# Shaping a Helical Minibinder Against SsrA-Binding Protein

An arginine projects from a helix of SsrA-binding protein, offering a charged tip for acidic partners and a long stem for hydrophobic ones. Beside it lie a second arginine and a tyrosine, and the site continues across several loops. A 76-residue minibinder spans this surface with two helices.

Target sequence: MSGKLLLKNRRATYEYEIFKKFEAGIVLIGAEVKSLRAGSGSFFGSYVKLLSGEAYLLNAQITPYKFADNHDYDPKRTRKLLLHKKELAEIEELSTQKGRALIPLAFVLKDRNIKLEFAVARGKKQHDKRQDLKKKAQARDTAREMKGRW

Starting binder: PSPYDIAIAKVIAREQYLKDQMDIYEEQLDKLEEGSDEYNATLAAFFAAMDADAMLEELKNKLYREQYIVDKLLNQ

A model of the two together, with the target as the first chain:
Amino acid sequence: MSGKLLLKNRRATYEYEIFKKFEAGIVLIGAEVKSLRAGSGSFFGSYVKLLSGEAYLLNAQITPYKFADNHDYDPKRTRKLLLHKKELAEIEELSTQKGRALIPLAFVLKDRNIKLEFAVARGKKQHDKRQDLKKKAQARDTAREMKGRW
Amino acid sequence: PSPYDIAIAKVIAREQYLKDQMDIYEEQLDKLEEGSDEYNATLAAFFAAMDADAMLEELKNKLYREQYIVDKLLNQ
Repeated sequence: MSGKLLLKNRRATYEYEIFKKFEAGIVLIGAEVKSLRAGSGSFFGSYVKLLSGEAYLLNAQITPYKFADNHDYDPKRTRKLLLHKKELAEIEELSTQKGRALIPLAFVLKDRNIKLEFAVARGKKQHDKRQDLKKKAQARDTAREMKGRW
Repeated sequence: PSPYDIAIAKVIAREQYLKDQMDIYEEQLDKLEEGSDEYNATLAAFFAAMDADAMLEELKNKLYREQYIVDKLLNQ
């Protein structure tokens, strides 16, 4: 994925295991384009959701542009994503597994258009997950040993 | 410069400081063994800086909106 990075979700790679990345167009107001070109916004608390065969970016903040009419502007407004139907089908298939979510990764400037990079991902588990599985396997192996000696 | 311009400039400067700190923490995390005590402490500091930056972003959004409203009232 090439293009000029405008805003990065820095937390995502530390909190999530990423399975597959996608790139979408996004429906923006002209004032939002100006704010994002300046790198002004936040992915805090944001996510991507599929609704009725469409994809949306929720809770992402795009800073109000100072010289725009901001009277009724909501920085966290829901924004429609632009994806091919094949991509939407693939995303839906990949995201049906338990614990998977659609996490925004970045706004990028590509071919004069702002695109959203996002991913199918899952929250990372505690560092002791491998130790917990080893403890359960050990307990199972111990029980099997005792059972086999009867 | 308006009181809003001054306040917004201070928020922007603080956001830049936090973003610079996040860059340092990311570089440290790339060098540390995942799961080590130092890695976990650095990751906690990195997340705390991001949380603080997100709060400043919300404040900045509020200041811009209030500046717009005040500017409209003064230009009536």

All structures and binding outcomes here come from computational prediction, and none is measured. Each design is compared with the parent sequence, meaning the best binder up to that point.

## 1. Asp71Glu

Asp71Glu leaves predicted binding about the same. Neither acid makes lasting contact with the target from this position late in helix 2, so the extra length has nothing evident to contribute. The parent sequence stays.

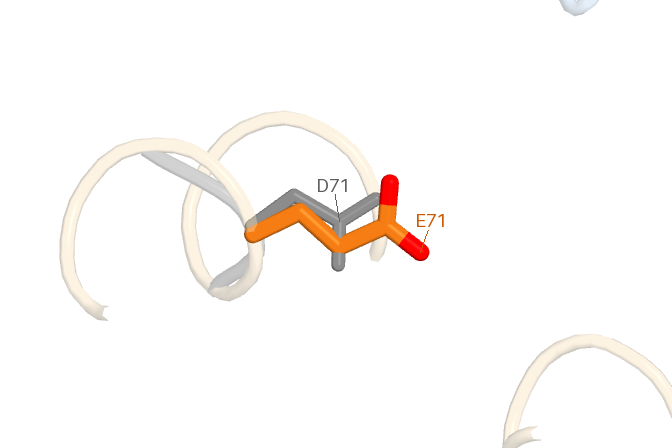
Asp71Glu is shown with the old side chain gray and the new one orange; target residues, blue in other close-ups, are too distant to appear. Here and below, any dashes link polar atoms that lie close in one sampled model; the text goes by what most predictions agree on, which may be fewer bonds.

## 2. Met22Ser

With Met22Ser, the modelled interaction holds steady, and the change is not kept. Methionine on helix 1 rests against target Arg10, whereas serine hydrogen-bonds to it through the binder's backbone. Binder Glu26 also gains a hydrogen bond to target Tyr14, so polar contacts may offset the lost packing.

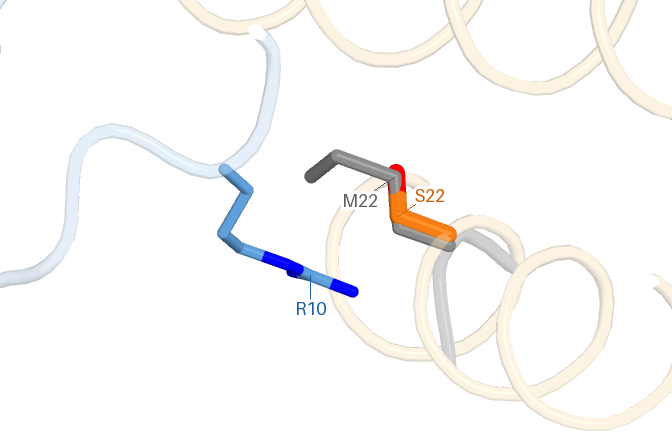
Met22Ser is shown beside target Arg10.

## 3. Lys19Met and Ala54Leu

Together, Lys19Met and Ala54Leu are predicted to diminish binding, and both are dropped. In the parent sequence, Lys19 on helix 1 grazes target Arg10, while Ala54 on helix 2 sits against target Phe44. The variant cannot be placed reliably on the target. Leucine may crowd a space suited to alanine, but this design cannot separate the two changes.

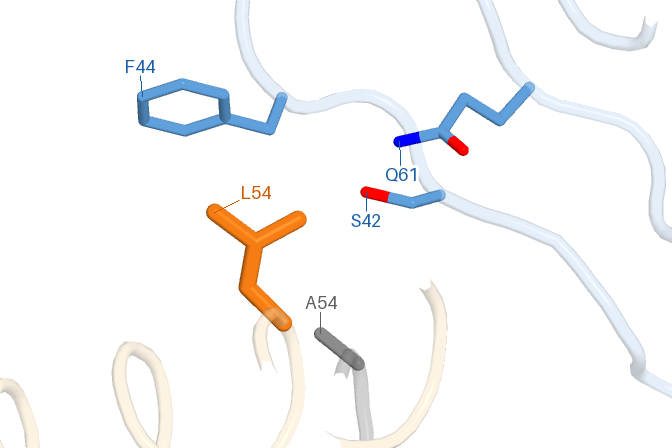
Ala54Leu appears with target Ser42, Phe44 and Gln61.

## 4. Gly35Asp

Gly35Asp makes no appreciable difference to predicted binding. The position lies in the loop between the binder's helices, where neither residue engages the target consistently in this comparison. Glycine remains.

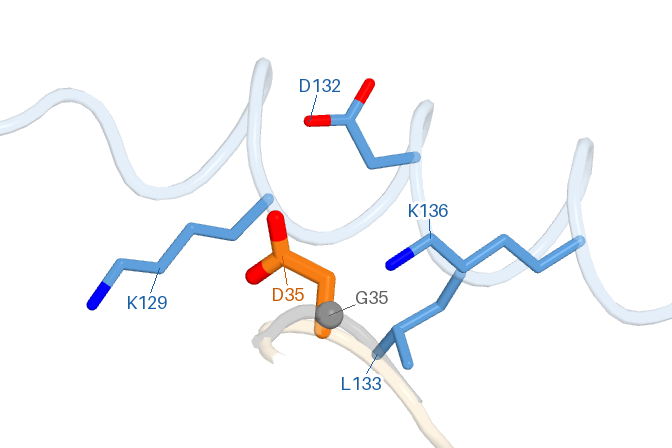
Gly35Asp is shown with target Lys129, Asp132, Leu133 and Lys136.

## 5. Lys19Glu

Predicted binding is essentially unchanged by Lys19Glu, which is set aside. An acid might be expected to attract target Arg10, but glutamate, like lysine, only brushes it and forms no salt bridge.

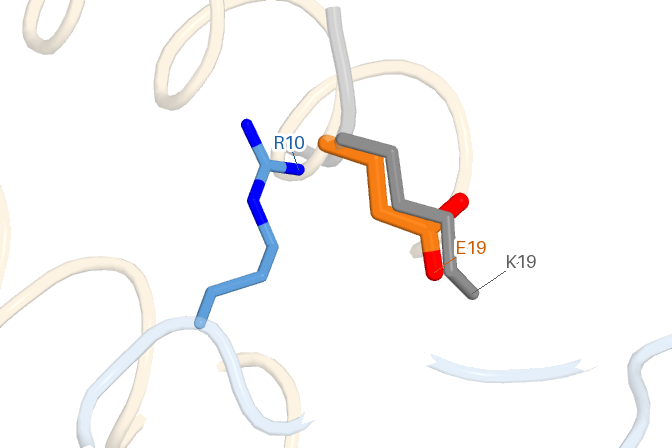
Lys19Glu appears beside target Arg10.

## 6. Asn61Ala

With Asn61Ala, the modelled interaction gets much stronger. The asparagine on helix 2 hydrogen-bonds to target Gln61 and lies against target Pro64 and Pro75. Alanine keeps only the Pro64 contact, while the backbone of binder Glu57 gains a hydrogen bond to target Gln61.

A smaller side chain may let the helix settle more closely, and alanine also favors helical structure more than asparagine does. Either effect could outweigh the contacts given up. This design becomes the parent sequence.

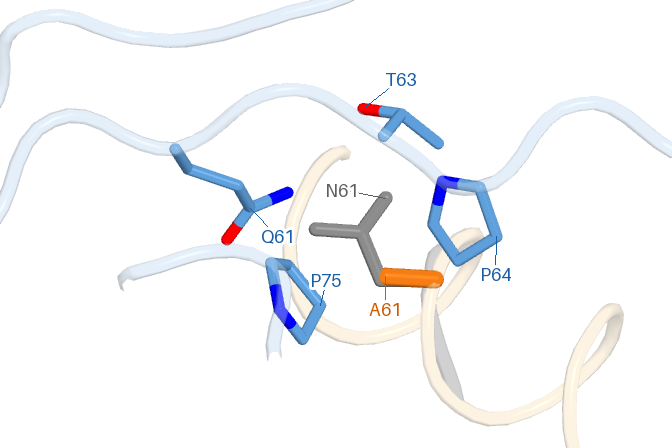
Asn61Ala is shown with target Gln61, Thr63, Pro64 and Pro75.

## 7. Asp23Tyr and Tyr64Gln

Combining Asp23Tyr with Tyr64Gln makes the modelled interface deteriorate sharply, and neither is kept. Asp23 on helix 1 ordinarily forms a salt bridge with target Arg10, and Tyr64 on helix 2 covers target Thr63, Pro64 and Lys66. No dependable bound arrangement emerges for the variant. Losing the charge, the aromatic ring or both could be responsible.

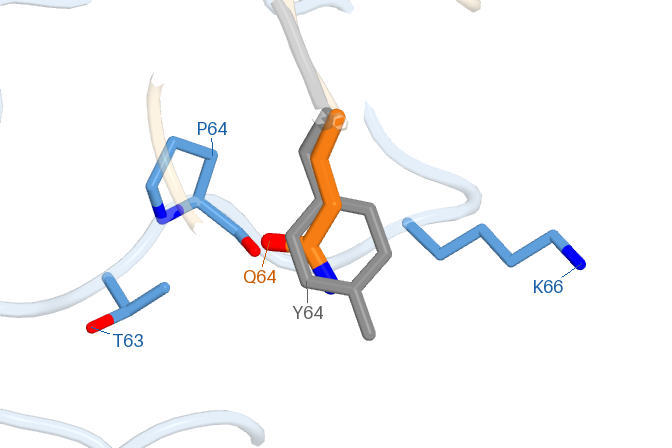
Tyr64Gln is overlaid on the parent pose beside target Thr63, Pro64 and Lys66.

## 8. Phe46Leu

Phe46Leu is predicted to boost binding and is carried forward. Phenylalanine on helix 2 touches target Arg10 and Tyr14. Leucine retains only Tyr14, while binder Met22 picks up packing against Arg10. Removing the ring may give the arginine room to fit among its helix 1 partners.

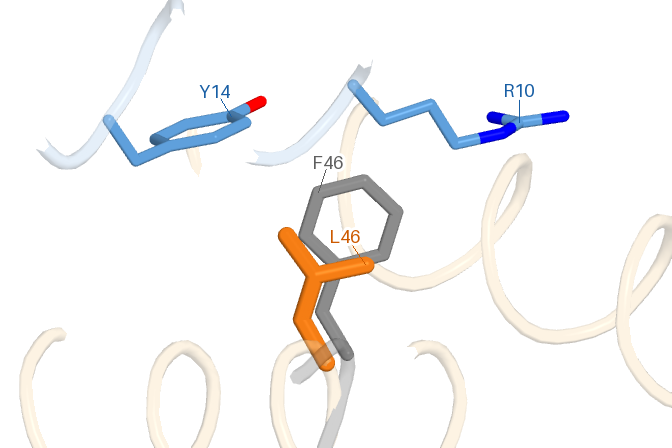
Phe46Leu appears with target Arg10 and Tyr14.

## 9. Glu26Leu

Glu26Leu greatly reduces predicted binding. The glutamate on helix 1 pairs with target Arg10 and leans against target Tyr14, whereas the leucine variant has no trustworthy docked position. Leucine offers hydrophobic surface but cannot balance arginine's charge, which suggests that the salt bridge matters. Glutamate stays.

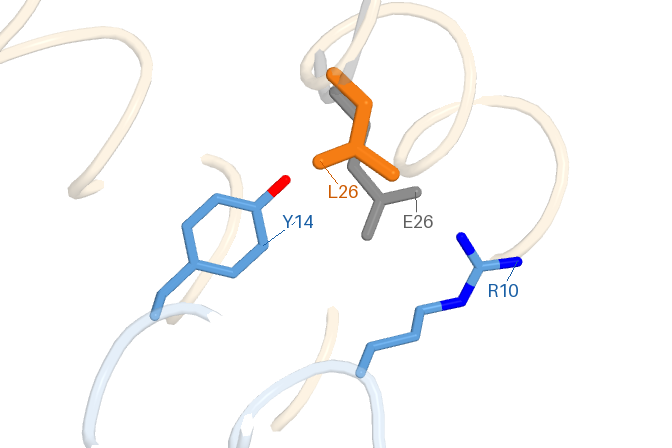
Glu26Leu is overlaid on the parent pose near target Arg10 and Tyr14.

## 10. Glu58Asp

After Glu58Asp, the modelled interaction gets weaker, so the parent sequence stands. Both acids form a salt bridge from helix 2 to target Lys76, but binder Glu57 loses its packing against target Ser40. Holding the bridge with a shorter side chain may strain the neighboring fit.

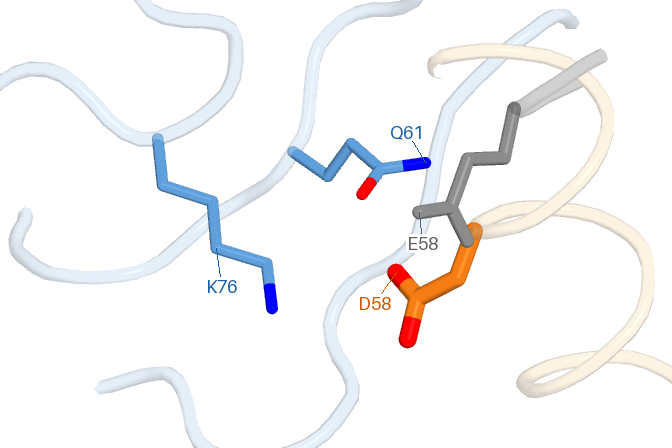
Glu58Asp is shown with target Gln61 and Lys76.

## 11. Tyr68Ser

Tyr68Ser has little effect on predicted binding and is not adopted. Tyrosine, late in helix 2, hydrogen-bonds to target Asp69 and lies along Asp69, Asn70 and His71. Serine touches only target Asn70, bonding to its backbone. Either that bond compensates or the ring's broader contact contributes little.

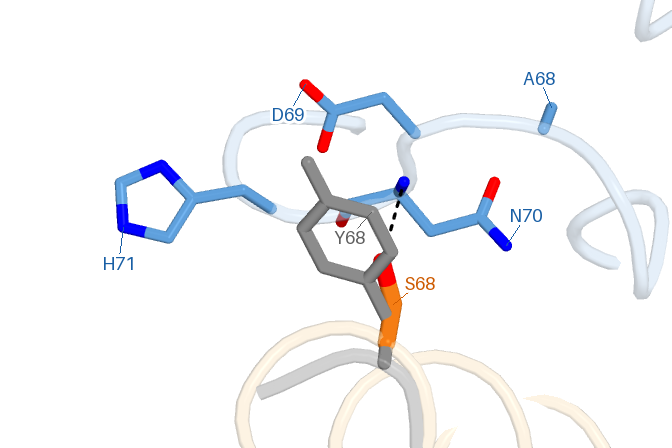
Tyr68Ser appears with target Ala68, Asp69, Asn70 and His71.

## 12. Glu57Arg

Glu57Arg is predicted to diminish binding and is discarded. Glutamate on helix 2 nestles against target Ser40, Gly41 and Ser42, hydrogen-bonding to Ser40, Thr63 and the Gly41 backbone. Arginine bonds to the backbones of target Gly39 and Gly41 but loses the Ser40 and Thr63 bonds.

Elsewhere, binder Phe47 loses contact with target Arg11, and binder Lys19 approaches the similarly charged target Arg10. The longer, positive side chain appears to disturb the fit beyond its own surroundings.

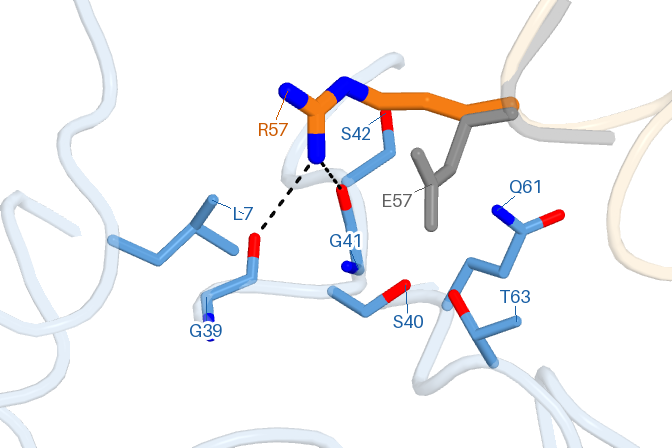
Glu57Arg is shown with target residues including Gly39, Ser40, Gly41, Ser42, Gln61 and Thr63.

## 13. Asp51Leu

With Asp51Leu, the modelled interface deteriorates. This helix 2 position trades a salt bridge to target Arg11 for packing against target Phe44. The binder shifts, and its Glu26 gains packing against target Arg10, but its Glu57 loses contacts with target Ser42 and Gln61. The new packing apparently fails to repay these losses, and aspartate remains.

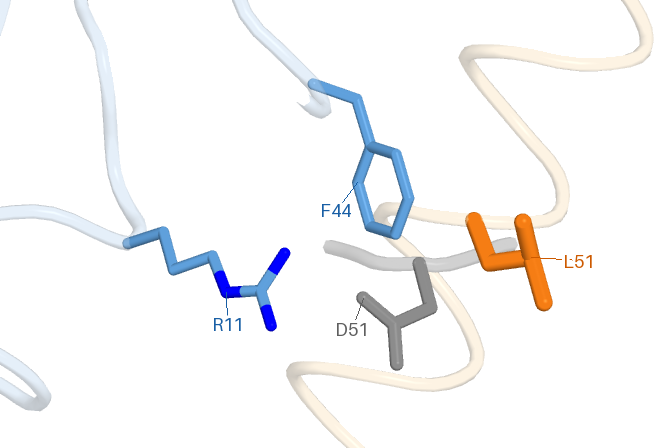
Asp51Leu appears with target Arg11 and Phe44.

## 14. Glu15Gln and Arg65Leu

Glu15Gln and Arg65Leu together improve predicted binding, and both enter the parent sequence. Binder position 15, on helix 1, has no persistent target contact before or after. On helix 2, Arg65 hydrogen-bonds to the backbone of target His71, whereas leucine settles against target Pro64 and Pro75.

Proline rings offer nonpolar surface that suits leucine, making this a plausible explanation. Neither change is tested alone, however, so an indirect contribution from Gln15 remains possible.

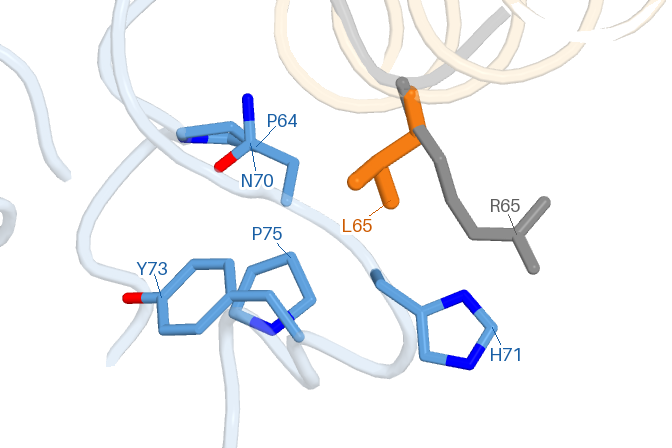
Arg65Leu is shown with target Pro64, Asn70, His71, Tyr73 and Pro75.

## 15. Lys19Met

Lys19Met alone leaves the modelled interaction much as it is, and lysine is retained. Both side chains merely skim target Arg10. This points toward Ala54Leu as the liability in design 3, although the parent sequence has changed since then.

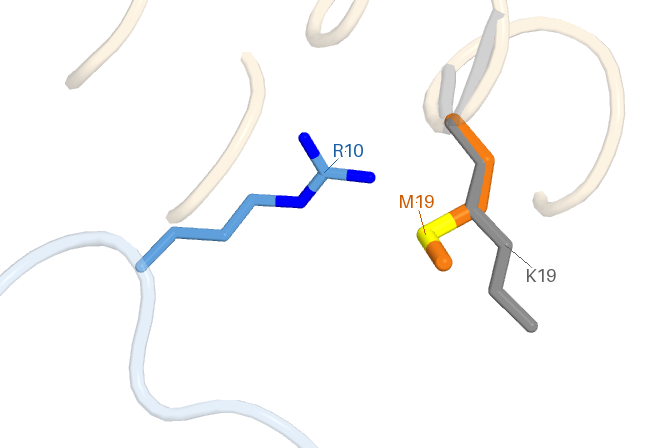
Lys19Met appears beside target Arg10.

## 16. Asp51Asn

Asp51Asn keeps predicted binding roughly level and is not carried forward. The salt bridge to target Arg11 becomes a hydrogen bond. Read alongside Asp51Leu, this suggests that a polar partner for the arginine matters more here than a full negative charge.

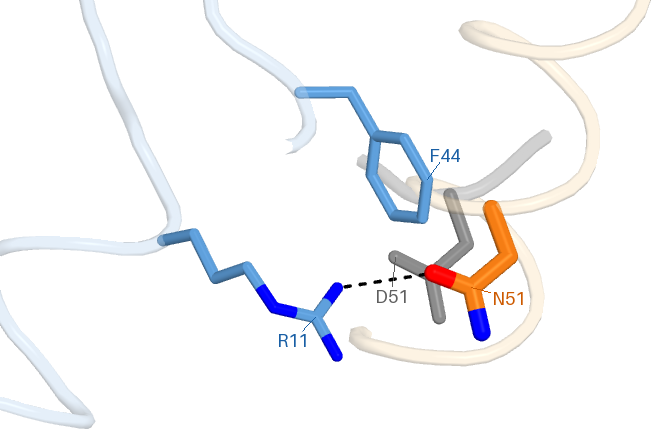
Asp51Asn is shown with target Arg11 and Phe44.

## 17. Gly35Lys

Gly35Lys brings no clear change in predicted binding, so glycine stays. In the current parent sequence, the glycine backbone hydrogen-bonds to target Lys136, while lysine makes only glancing contact with target Asp132. With either charge tolerated, this loop position seems to contribute little.

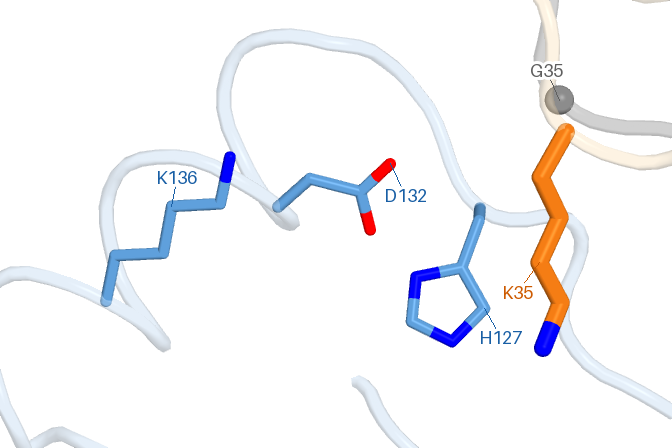
Gly35Lys appears with target His127, Asp132 and Lys136.

## What the target wants from a binder

The best binder is design 14, which carries Glu15Gln, Phe46Leu, Asn61Ala and Arg65Leu. Its interface is modelled with confidence, and its predicted binding is greatly improved over the start.

Final binder: PSPYDIAIAKVIARQQYLKDQMDIYEEQLDKLEEGSDEYNATLAALFAAMDADAMLEELKAKLYLEQYIVDKLLNQ

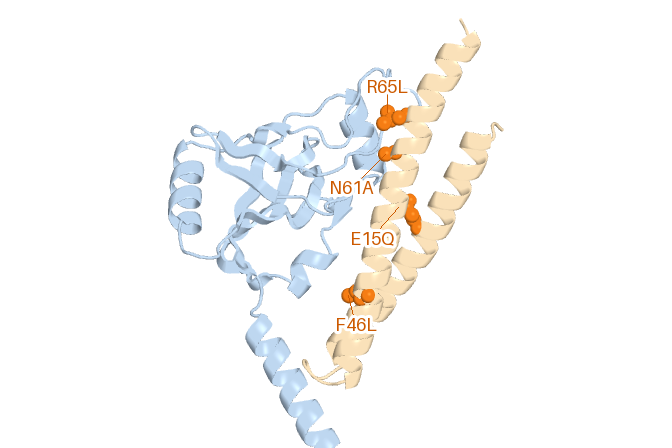
The final complex shows the target in pale blue and the binder in pale orange, with side chains that differ from the start as orange spheres.

Around the target's helix, the predictions favor polar partners for the arginines, bordered by hydrophobic packing. Binder Asp23 and Glu26 pair with target Arg10, with the clearer evidence for Glu26, and either aspartate or asparagine at binder position 51 serves target Arg11. Binder Leu29, Leu43, Leu46, Phe47 and Met50 surround target Tyr14. Of these, only position 46 is varied, and leucine is preferred to phenylalanine.

Along the target's loops, the predictions favor glutamate at binder position 57 for its hydrogen bonds, glutamate at 58 for its reach to target Lys76, and small residues at 61 and probably 54. Binder Tyr64 and Leu65 cover the surface around target Pro64, although their support comes from paired changes. Binder positions 19, 22, 35, 68 and 71 tolerate the single substitutions tried.

The predictions argue against replacing the arginine partners at binder positions 26 and 51 with leucine, placing arginine at 57, shortening the acid at 58, or adding bulk where alanine fits against the target.